# Antibody Fv swaps against a DUF2958 domain-containing protein

The target is a DUF2958 domain-containing protein.

Target sequence: MIEIQRERRGYDFVPTEATEWAKLYSTENVKAGEKLLVAHYFIGGMDWYVAEIDVEASLAFGYAMLRQGGDEWGYFSLDELEKIAVHPIAVVERDLYWTPKPAREVLPPEAWDWGE

Starting Fv, numbered sequentially along each chain: VH: DVQLQESGPSLVKPSQTLSLTCSVTGDLFTVRSWSWIRKFPGNRLEYMGYVDPVGKTKYNPSLKSRISITRDTSKNQYYLDLNSVTTEDTATYYCANKKLYYWGQGTLVTVSA VL: DIVLTQSPATLSVTPGNSVSLSCRASQSISSFLHWYQQKSHESPRLLIKYASRLLSGIPSRFSGSGSGTDFTLSINSVETEDFGMYFCQQSYSKNYTFGGGTKLEIK

Structure prediction before any mutation:
Amino acid sequence: MIEIQRERRGYDFVPTEATEWAKLYSTENVKAGEKLLVAHYFIGGMDWYVAEIDVEASLAFGYAMLRQGGDEWGYFSLDELEKIAVHPIAVVERDLYWTPKPAREVLPPEAWDWGE
Amino acid sequence: DVQLQESGPSLVKPSQTLSLTCSVTGDLFTVRSWSWIRKFPGNRLEYMGYVDPVGKTKYNPSLKSRISITRDTSKNQYYLDLNSVTTEDTATYYCANKKLYYWGQGTLVTVSA
Amino acid sequence: DIVLTQSPATLSVTPGNSVSLSCRASQSISSFLHWYQQKSHESPRLLIKYASRLLSGIPSRFSGSGSGTDFTLSINSVETEDFGMYFCQQSYSKNYTFGGGTKLEIK
């Protein structure tokens, strides 16, 4: 991954520990509420929670909380997130104090409690 | 403040490809999933499919051999191509986000010889 | 495909009265049922997600209920601005489908 905002952040956008996170497609049989969220990215009122990663492709699967109808499980590019810049100077940050935890402990029920 | 605007021809001949563009403003285009929906004469709505933030698509099975949804993140646009159209494809076409919170105004496309 | 059957097809009401619109699914869809309003010459407007969750900015006279196969949209004290088409939509399957609609019109 080539980072364009690395010096502004002062930390790795995708940390070296990401090679040990669940691989893309590896949690398909895990219930949504039990999926382990290994990273949290944010900018303003938007959040991305990572459950699975392909480090070489900079591709993640997880839960996006973009508000305004953008709250959903899906794929997103960490390379694209790294490039986001919003007025005046905000960039997407990695939550450096994040500890891995199940989705049910973090996400609202609509993300994991489907009522069946 | 999210705005979606459909554009493209209002008349397409049978057997041709129907091509529409949706222009998106007021949001981070690249991070959302975007969809196409159509409304037939008689008020029947059909969800056609979507493209996700990484360019992957999901299509209505009834259209799978004929439909293509693509995007251009440099233009904040995404596209519908529907091949081999017939008069049965005459409808008002809407762009929207995947979960249908935001809709474009719609554009009527008539398929006629 | 999951078929959604809306009834009645047309519902005539005097403003100030309350109404209920029905949507029935051909199989259980849990609570993955959403309601839209479409007025003449406008795009559809999302009212309710997940059977009962009212969107921000939608008047509190709208409410939704149901789970499984039977769902209801209720409008308490209908106002003149409420007339138009109402559609239900399911997201239980990846192939989203809509109901045929109910026209709400002035009596």

All structures and binding outcomes described here come from computation, not from experiment.

## Contacts with the target's L66–E72 stretch and C-terminal tail

The first step makes the swap R32E in heavy-chain CDR-H1, where the arginine lies against target L66 and hydrogen-bonds to the backbone of L66 and R67. The variant is a far poorer predicted binder, so the starting design remains the parent sequence. The glutamate finds no steady partner, and the pose shifts, moving heavy-chain V31 from target W48 and L66 to L59, F76 and S77. A likely cause is that glutamate cannot donate hydrogen bonds to backbone carbonyls.

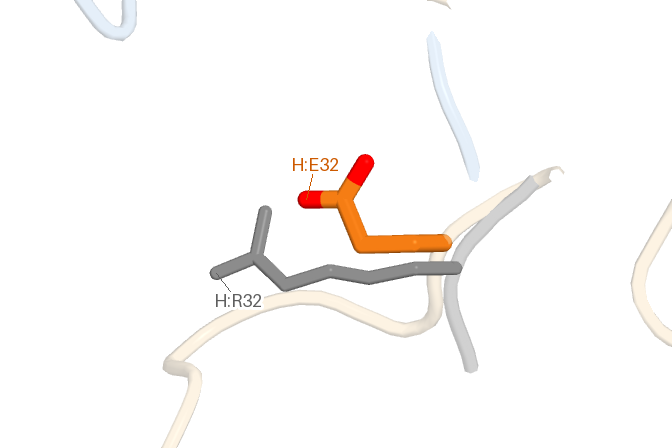
Heavy-chain R32E, with the old binder laid onto the new pose, the old side chain gray and the new one orange; target residues, blue in close-ups, are too distant to be drawn here. Throughout, dashed lines are the polar contacts of just the one model drawn; the description keeps to bonds found in a majority of the models.

The next step pairs heavy-chain K99Y in CDR-H3 with light-chain S30L in CDR-L1. The lysine hydrogen-bonds to the backbone of target D71, while the serine only grazes target W114. This pair ranks far worse. No reliable pose emerges, so contacts cannot explain the result.

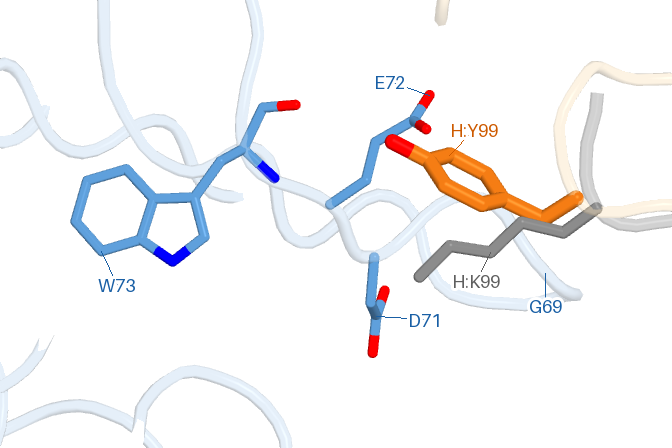
Heavy-chain K99Y, with the variant laid onto the earlier pose beside target G69, D71, E72 and W73.

Heavy-chain R32E returns alongside heavy-chain Y101F and light-chain Y92D. The arginine holds target L66 and R67, Y101 in CDR-H3 rests on target Q68 and G69, and Y92 in CDR-L3 brushes target E116. The combination is expected to hurt. The Fv adopts a different pose in which none of the new residues has a steady contact, and their separate effects are unresolved.

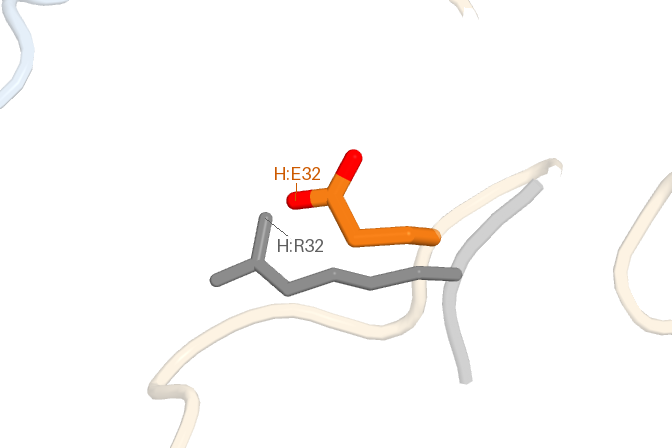
Heavy-chain R32E, with the old binder laid onto the new pose and no target residue near enough to draw.

Heavy-chain K99R is combined with light-chain F32H in CDR-L1. The lysine bonds to the target's D71 backbone, and the phenylalanine sits against target W114. The result is a better predicted binder and becomes the parent sequence. The arginine now rests on target G69, and the histidine keeps the W114 contact. Both swaps preserve a feature that may suit the site, a positive charge near acidic residues and a ring beside tryptophan, but neither can be credited alone.

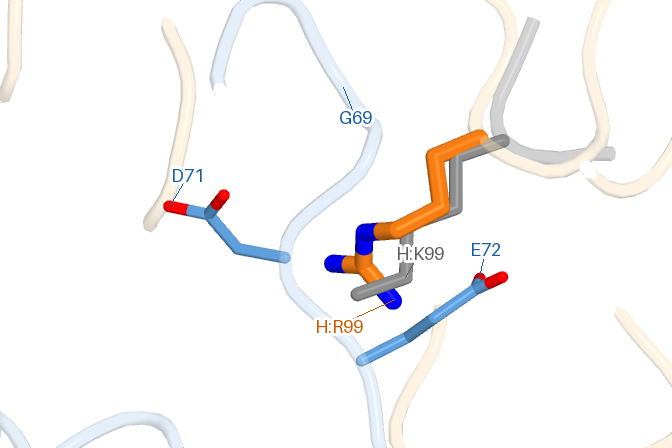
Heavy-chain K99R with target G69, D71 and E72.

The following step makes heavy-chain R32Y and N97Q with light-chain Y92W. In the parent sequence, R32 contacts target L66 and the R67 backbone, N97 lightly touches target Q68 and G69, and Y92 lies on target G115. The variant ranks far worse. In a shifted pose, the tryptophan covers target D113, W114 and G115, but both new heavy-chain residues lack steady contacts. Gains at the tail apparently do not offset losses along the target's L66–G69 loop.

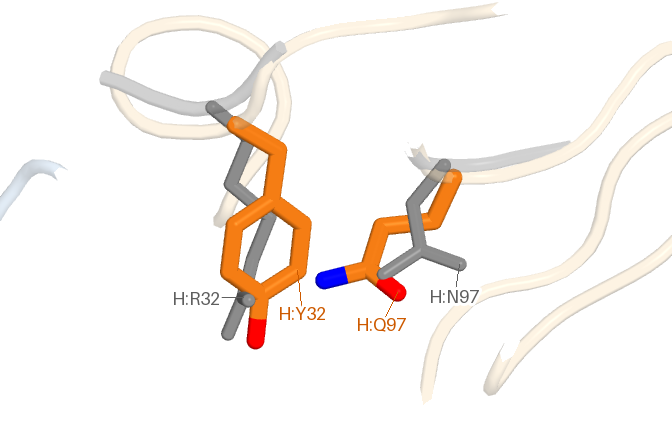
Heavy-chain R32Y and N97Q, with the old binder laid onto the new pose and no target residue within drawing range.

Heavy-chain Y101S and Y102R replace neighboring CDR-H3 tyrosines that both lean on target Q68, with Y101 also reaching target G69. Together they are expected to hurt severely. The serine makes only glancing contact and the arginine has no steady partner, although heavy-chain R99 gains a bond to the target's D71 backbone. The broad rings probably give this loop a surface that the replacements do not.

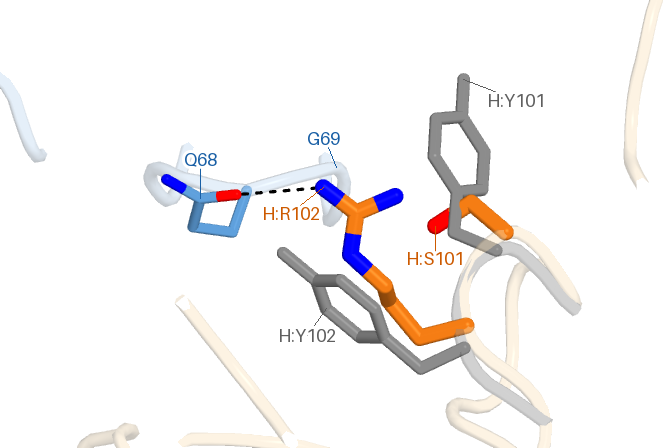
Heavy-chain Y101S and Y102R with target Q68 and G69.

## The Y75 surface and the target's acidic side chains

In CDR-H2, heavy-chain V54F and K56M are made together. The valine nestles against target L59, Y75 and F76, and the lysine lies along Y75. This design is a poorer predicted binder. The phenylalanine meets target F61 and Y75, the methionine has no steady contact, and a shift in pose takes heavy-chain V31 off target W48 and L66. The ring may be too bulky for the valine's site, though losing the lysine could also matter.

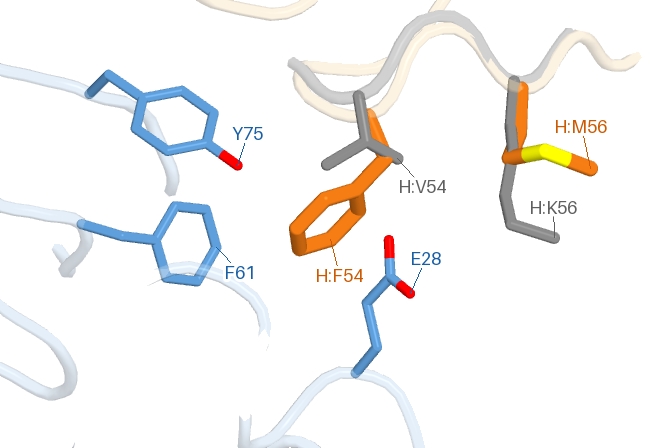
Heavy-chain V54F and K56M with target E28, F61 and Y75, the old binder laid onto the new pose.

Heavy-chain R99Y, made alone, replaces the arginine resting on target G69. It ranks worse than the parent sequence. The tyrosine touches target G69, G70 and E72 and hydrogen-bonds to E72, while heavy-chain Y101 loses its G69 contact. A positive charge near target D71 and E72 may be worth more than the added contacts, or the ring may crowd Y101.

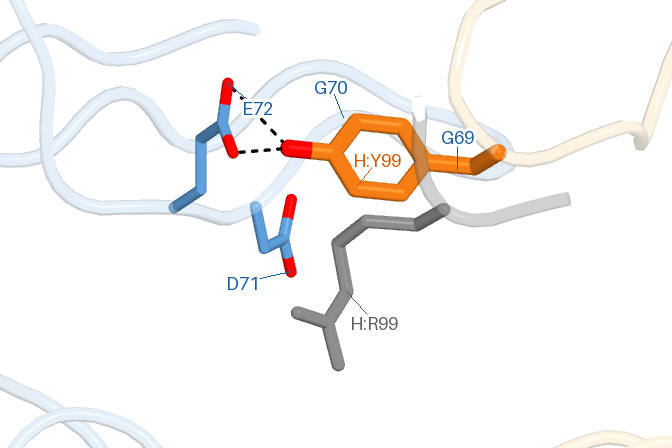
Heavy-chain R99Y with target G69, G70, D71 and E72.

Light-chain R53Q in CDR-L2 replaces an arginine that forms a salt bridge with target E110. Predicted binding is essentially unchanged, and the parent sequence keeps the arginine. The glutamine only skims E110, which suggests that this bridge contributes little, as is common for ion pairs exposed to water.

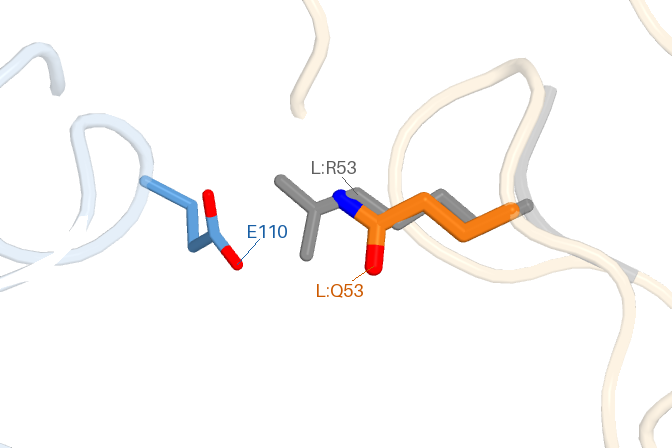
Light-chain R53Q with target E110.

Heavy-chain T30S and V54N come next. The threonine, in CDR-H1, just reaches target E80, and the valine contacts target L59, Y75 and F76. The variant is a much poorer predicted binder. It yields no dependable pose to interpret, although placing a polar amide against a largely hydrophobic patch is a plausible cost.

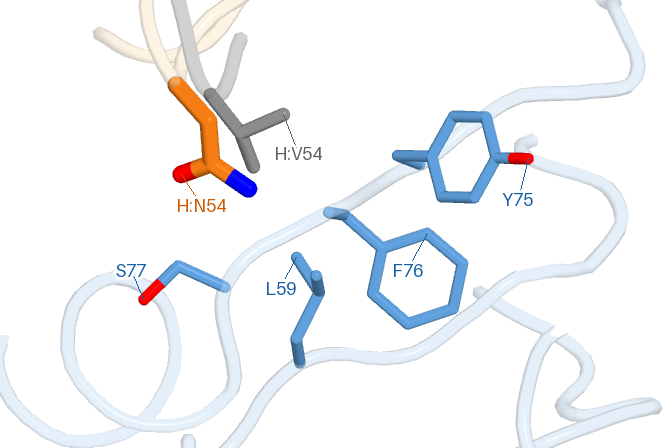
Heavy-chain V54N, with the variant laid onto the earlier pose beside target L59, Y75, F76 and S77.

Heavy-chain K98R changes a CDR-H3 lysine that lies against target E72 and forms a salt bridge with it. This swap is expected to help and enters the parent sequence. Arginine keeps both interactions, so the contacts alone do not explain the gain. Its flat guanidinium group may pair with the carboxylate in a more favorable geometry.

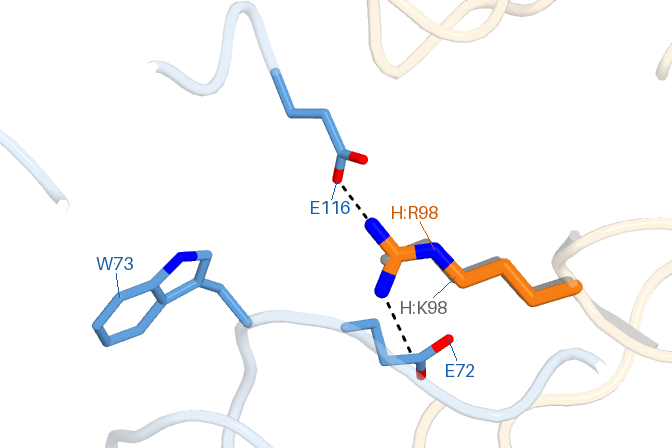
Heavy-chain K98R with target E72, W73 and E116.

## The Q68–W73 segment and the patch around target W48

Heavy-chain N97K is paired with light-chain S93G. The asparagine now hydrogen-bonds to the backbone of target G69, whereas the CDR-L3 serine has no steady target contact. The pair ranks far worse. The lysine bonds to the target's Q68 backbone instead, heavy-chain V31 loses target L66, and heavy-chain K56 loses target Y75. The longer side chain may disturb the fit, though glycine could also loosen CDR-L3.

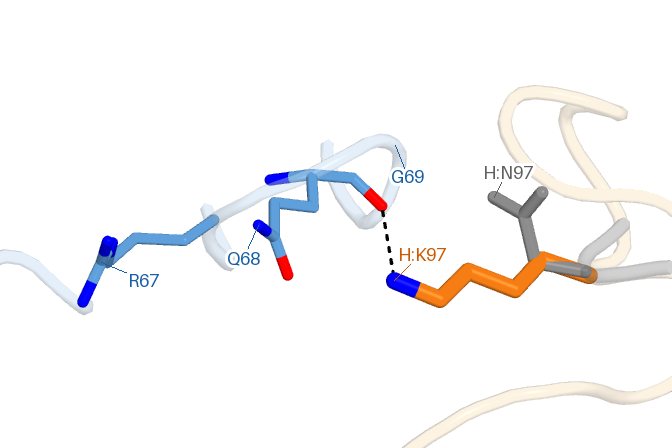
Heavy-chain N97K with target R67, Q68 and G69.

Another step combines heavy-chain T30I and V31I with light-chain K94W. Beforehand, T30 grazes target E80, V31 sits on target W48 and L66, and K94 lies against target E116. The variant ranks better, and all three swaps pass into the parent sequence. I30 settles against E80, and I31 keeps the valine's contacts while taking over target M46 from heavy-chain L28. The new tryptophan has no steady contact. Fuller packing by CDR-H1 is a likely reason, but no swap is tested separately.

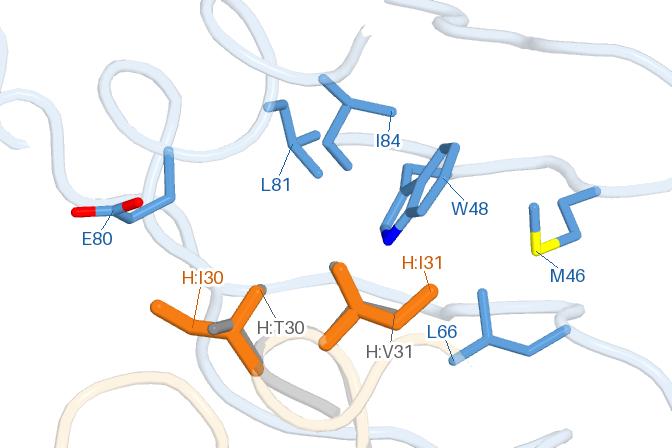
Heavy-chain V31I and T30I with target M46, W48, L66, E80, L81 and I84.

Heavy-chain R99Y is then tried with heavy-chain Y102I. Here the arginine only brushes target G69, D71 and E72, while Y102 rests on target Q68 and hydrogen-bonds to it. A far poorer predicted binder results. Y99 again bonds to target E72, but heavy-chain S33 loses its own bond to E72, heavy-chain N97 loses its bond to target G69, and I102 scarcely reaches Q68. The new contact seems to come at the expense of an existing polar network.

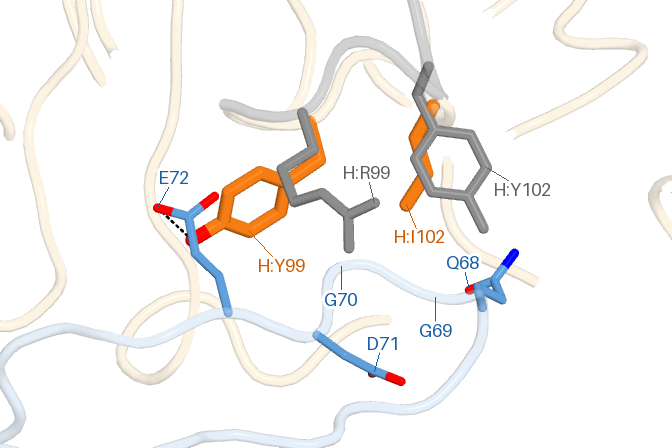
Heavy-chain R99Y and Y102I with target Q68, G69, G70, D71 and E72.

Heavy-chain I31N alters only the isoleucine lying against target M46, W48 and L66. The swap is expected to hurt greatly. Asparagine makes just faint contacts with the surrounding target residues, including W48, L66, F76 and I84. Because the two side chains are broadly similar in length, the result points to a need for nonpolar surface here.

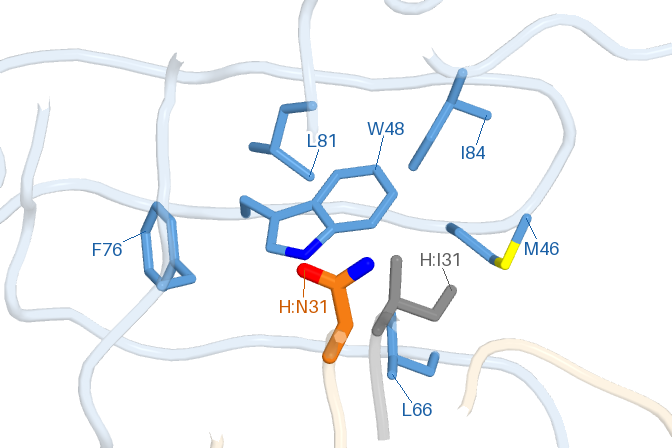
Heavy-chain I31N with target M46, W48, L66, F76, L81 and I84.

Heavy-chain R98Y replaces the arginine that forms a salt bridge with target E72 and, in this parent sequence, hydrogen-bonds to the target's W73 backbone. It ranks far worse. Tyrosine still lies against E72 but makes neither polar interaction, while heavy-chain I31 loses target M46 and light-chain Y92 no longer rests on target G115. Since both lysine and arginine form the bridge, positive charge appears to be what this position needs.

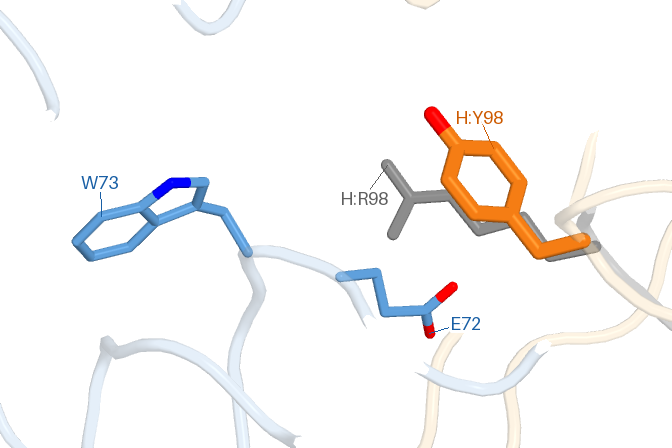
Heavy-chain R98Y with target E72 and W73.

Heavy-chain I31Y and V54L enlarge two residues at once. The isoleucine contacts target M46, W48 and L66, and the valine contacts target L59, Y75, F76 and S77. This variant is a much poorer predicted binder. The pose shifts, placing the tyrosine on target Y75, F76 and E80 and the leucine on target Y25, L59 and Y75. Heavy-chain R98 loses its salt bridge and backbone bond, although the light chain gains contacts with target E110. One or both replacements are probably too large for the original fit.

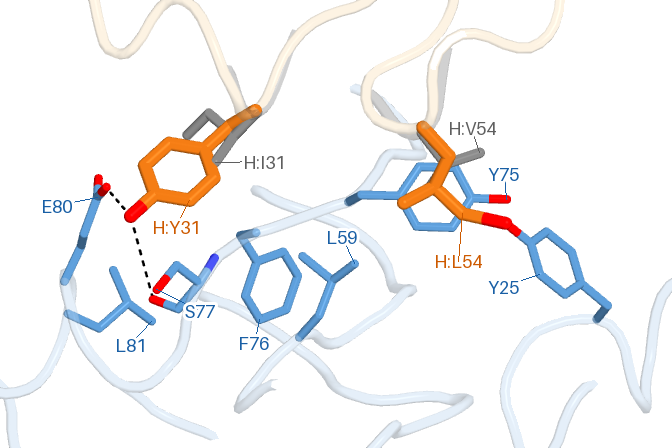
Heavy-chain I31Y and V54L with target Y25, L59, Y75, F76, S77, E80 and L81, the old binder laid onto the new pose.

Heavy-chain S33I and Y102Q replace a CDR-H1 serine that hydrogen-bonds to target E72 and the tyrosine that engages target Q68. The pair ranks far worse and is not carried forward. Neither new residue holds a steady contact, and in the shifted pose heavy-chain I30 leaves target E80 while heavy-chain I31 leaves target M46 and L66. Loss of the small hydroxyl side chain, the ring or both may unseat the heavy chain.

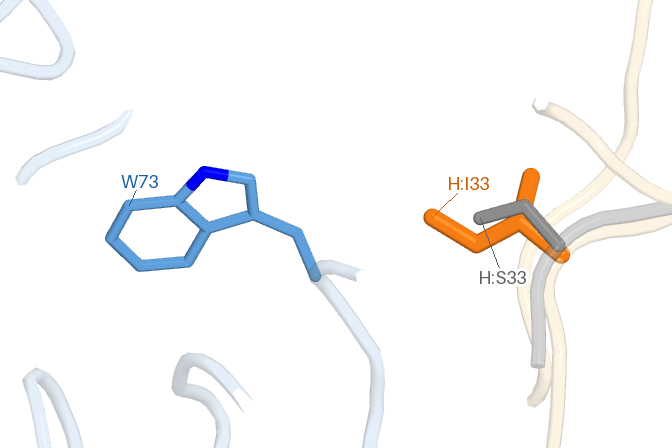
Heavy-chain S33I with target W73, the old binder laid onto the new pose.

## The interface as a whole

The best design carries heavy-chain T30I, V31I, K98R and K99R with light-chain F32H and K94W. It is a far better predicted binder than the starting Fv, and its interface is modelled with confidence.

Final Fv: VH: DVQLQESGPSLVKPSQTLSLTCSVTGDLFIIRSWSWIRKFPGNRLEYMGYVDPVGKTKYNPSLKSRISITRDTSKNQYYLDLNSVTTEDTATYYCANRRLYYWGQGTLVTVSA VL: DIVLTQSPATLSVTPGNSVSLSCRASQSISSHLHWYQQKSHESPRLLIKYASRLLSGIPSRFSGSGSGTDFTLSINSVETEDFGMYFCQQSYSWNYTFGGGTKLEIK

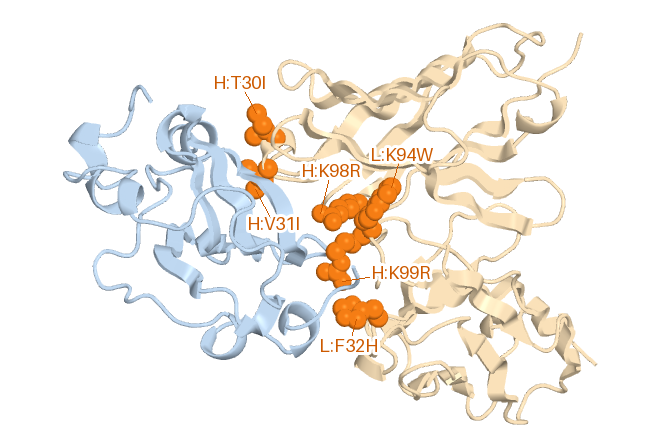
The final complex, with the target pale blue, the binder pale orange and side chains that differ from the start shown as orange spheres.

The predictions favor an interface carried mainly by the heavy chain, with compact, branched hydrophobic residues on two target patches. Heavy-chain position 31 suits isoleucine against target M46, W48 and L66, and position 54 suits valine against target L59, Y75 and F76. Around target E72, they favor arginine at heavy-chain 98, a small hydrogen-bonding serine at 33 and a basic residue at 99. The target's L66–G69 loop is best served by backbone hydrogen bonds from heavy-chain R32 and N97 and by the rings of heavy-chain Y101 and Y102. Single swaps support the preferences at 31, 32, 98 and 99, while the others rest on combined swaps.

Light-chain S30, H32 and Y92 meet the target's D113–G115 tail, and the salt bridge from light-chain R53 to target E110 appears dispensable. On the heavy chain, the predictions argue against polar or aromatic residues at 31 and 54, an acid at 32, tyrosine at 98 or 99, longer side chains at 97, and loss of the rings at 101 and 102. They favor modest changes that preserve the pose over new contacts made at the cost of existing ones.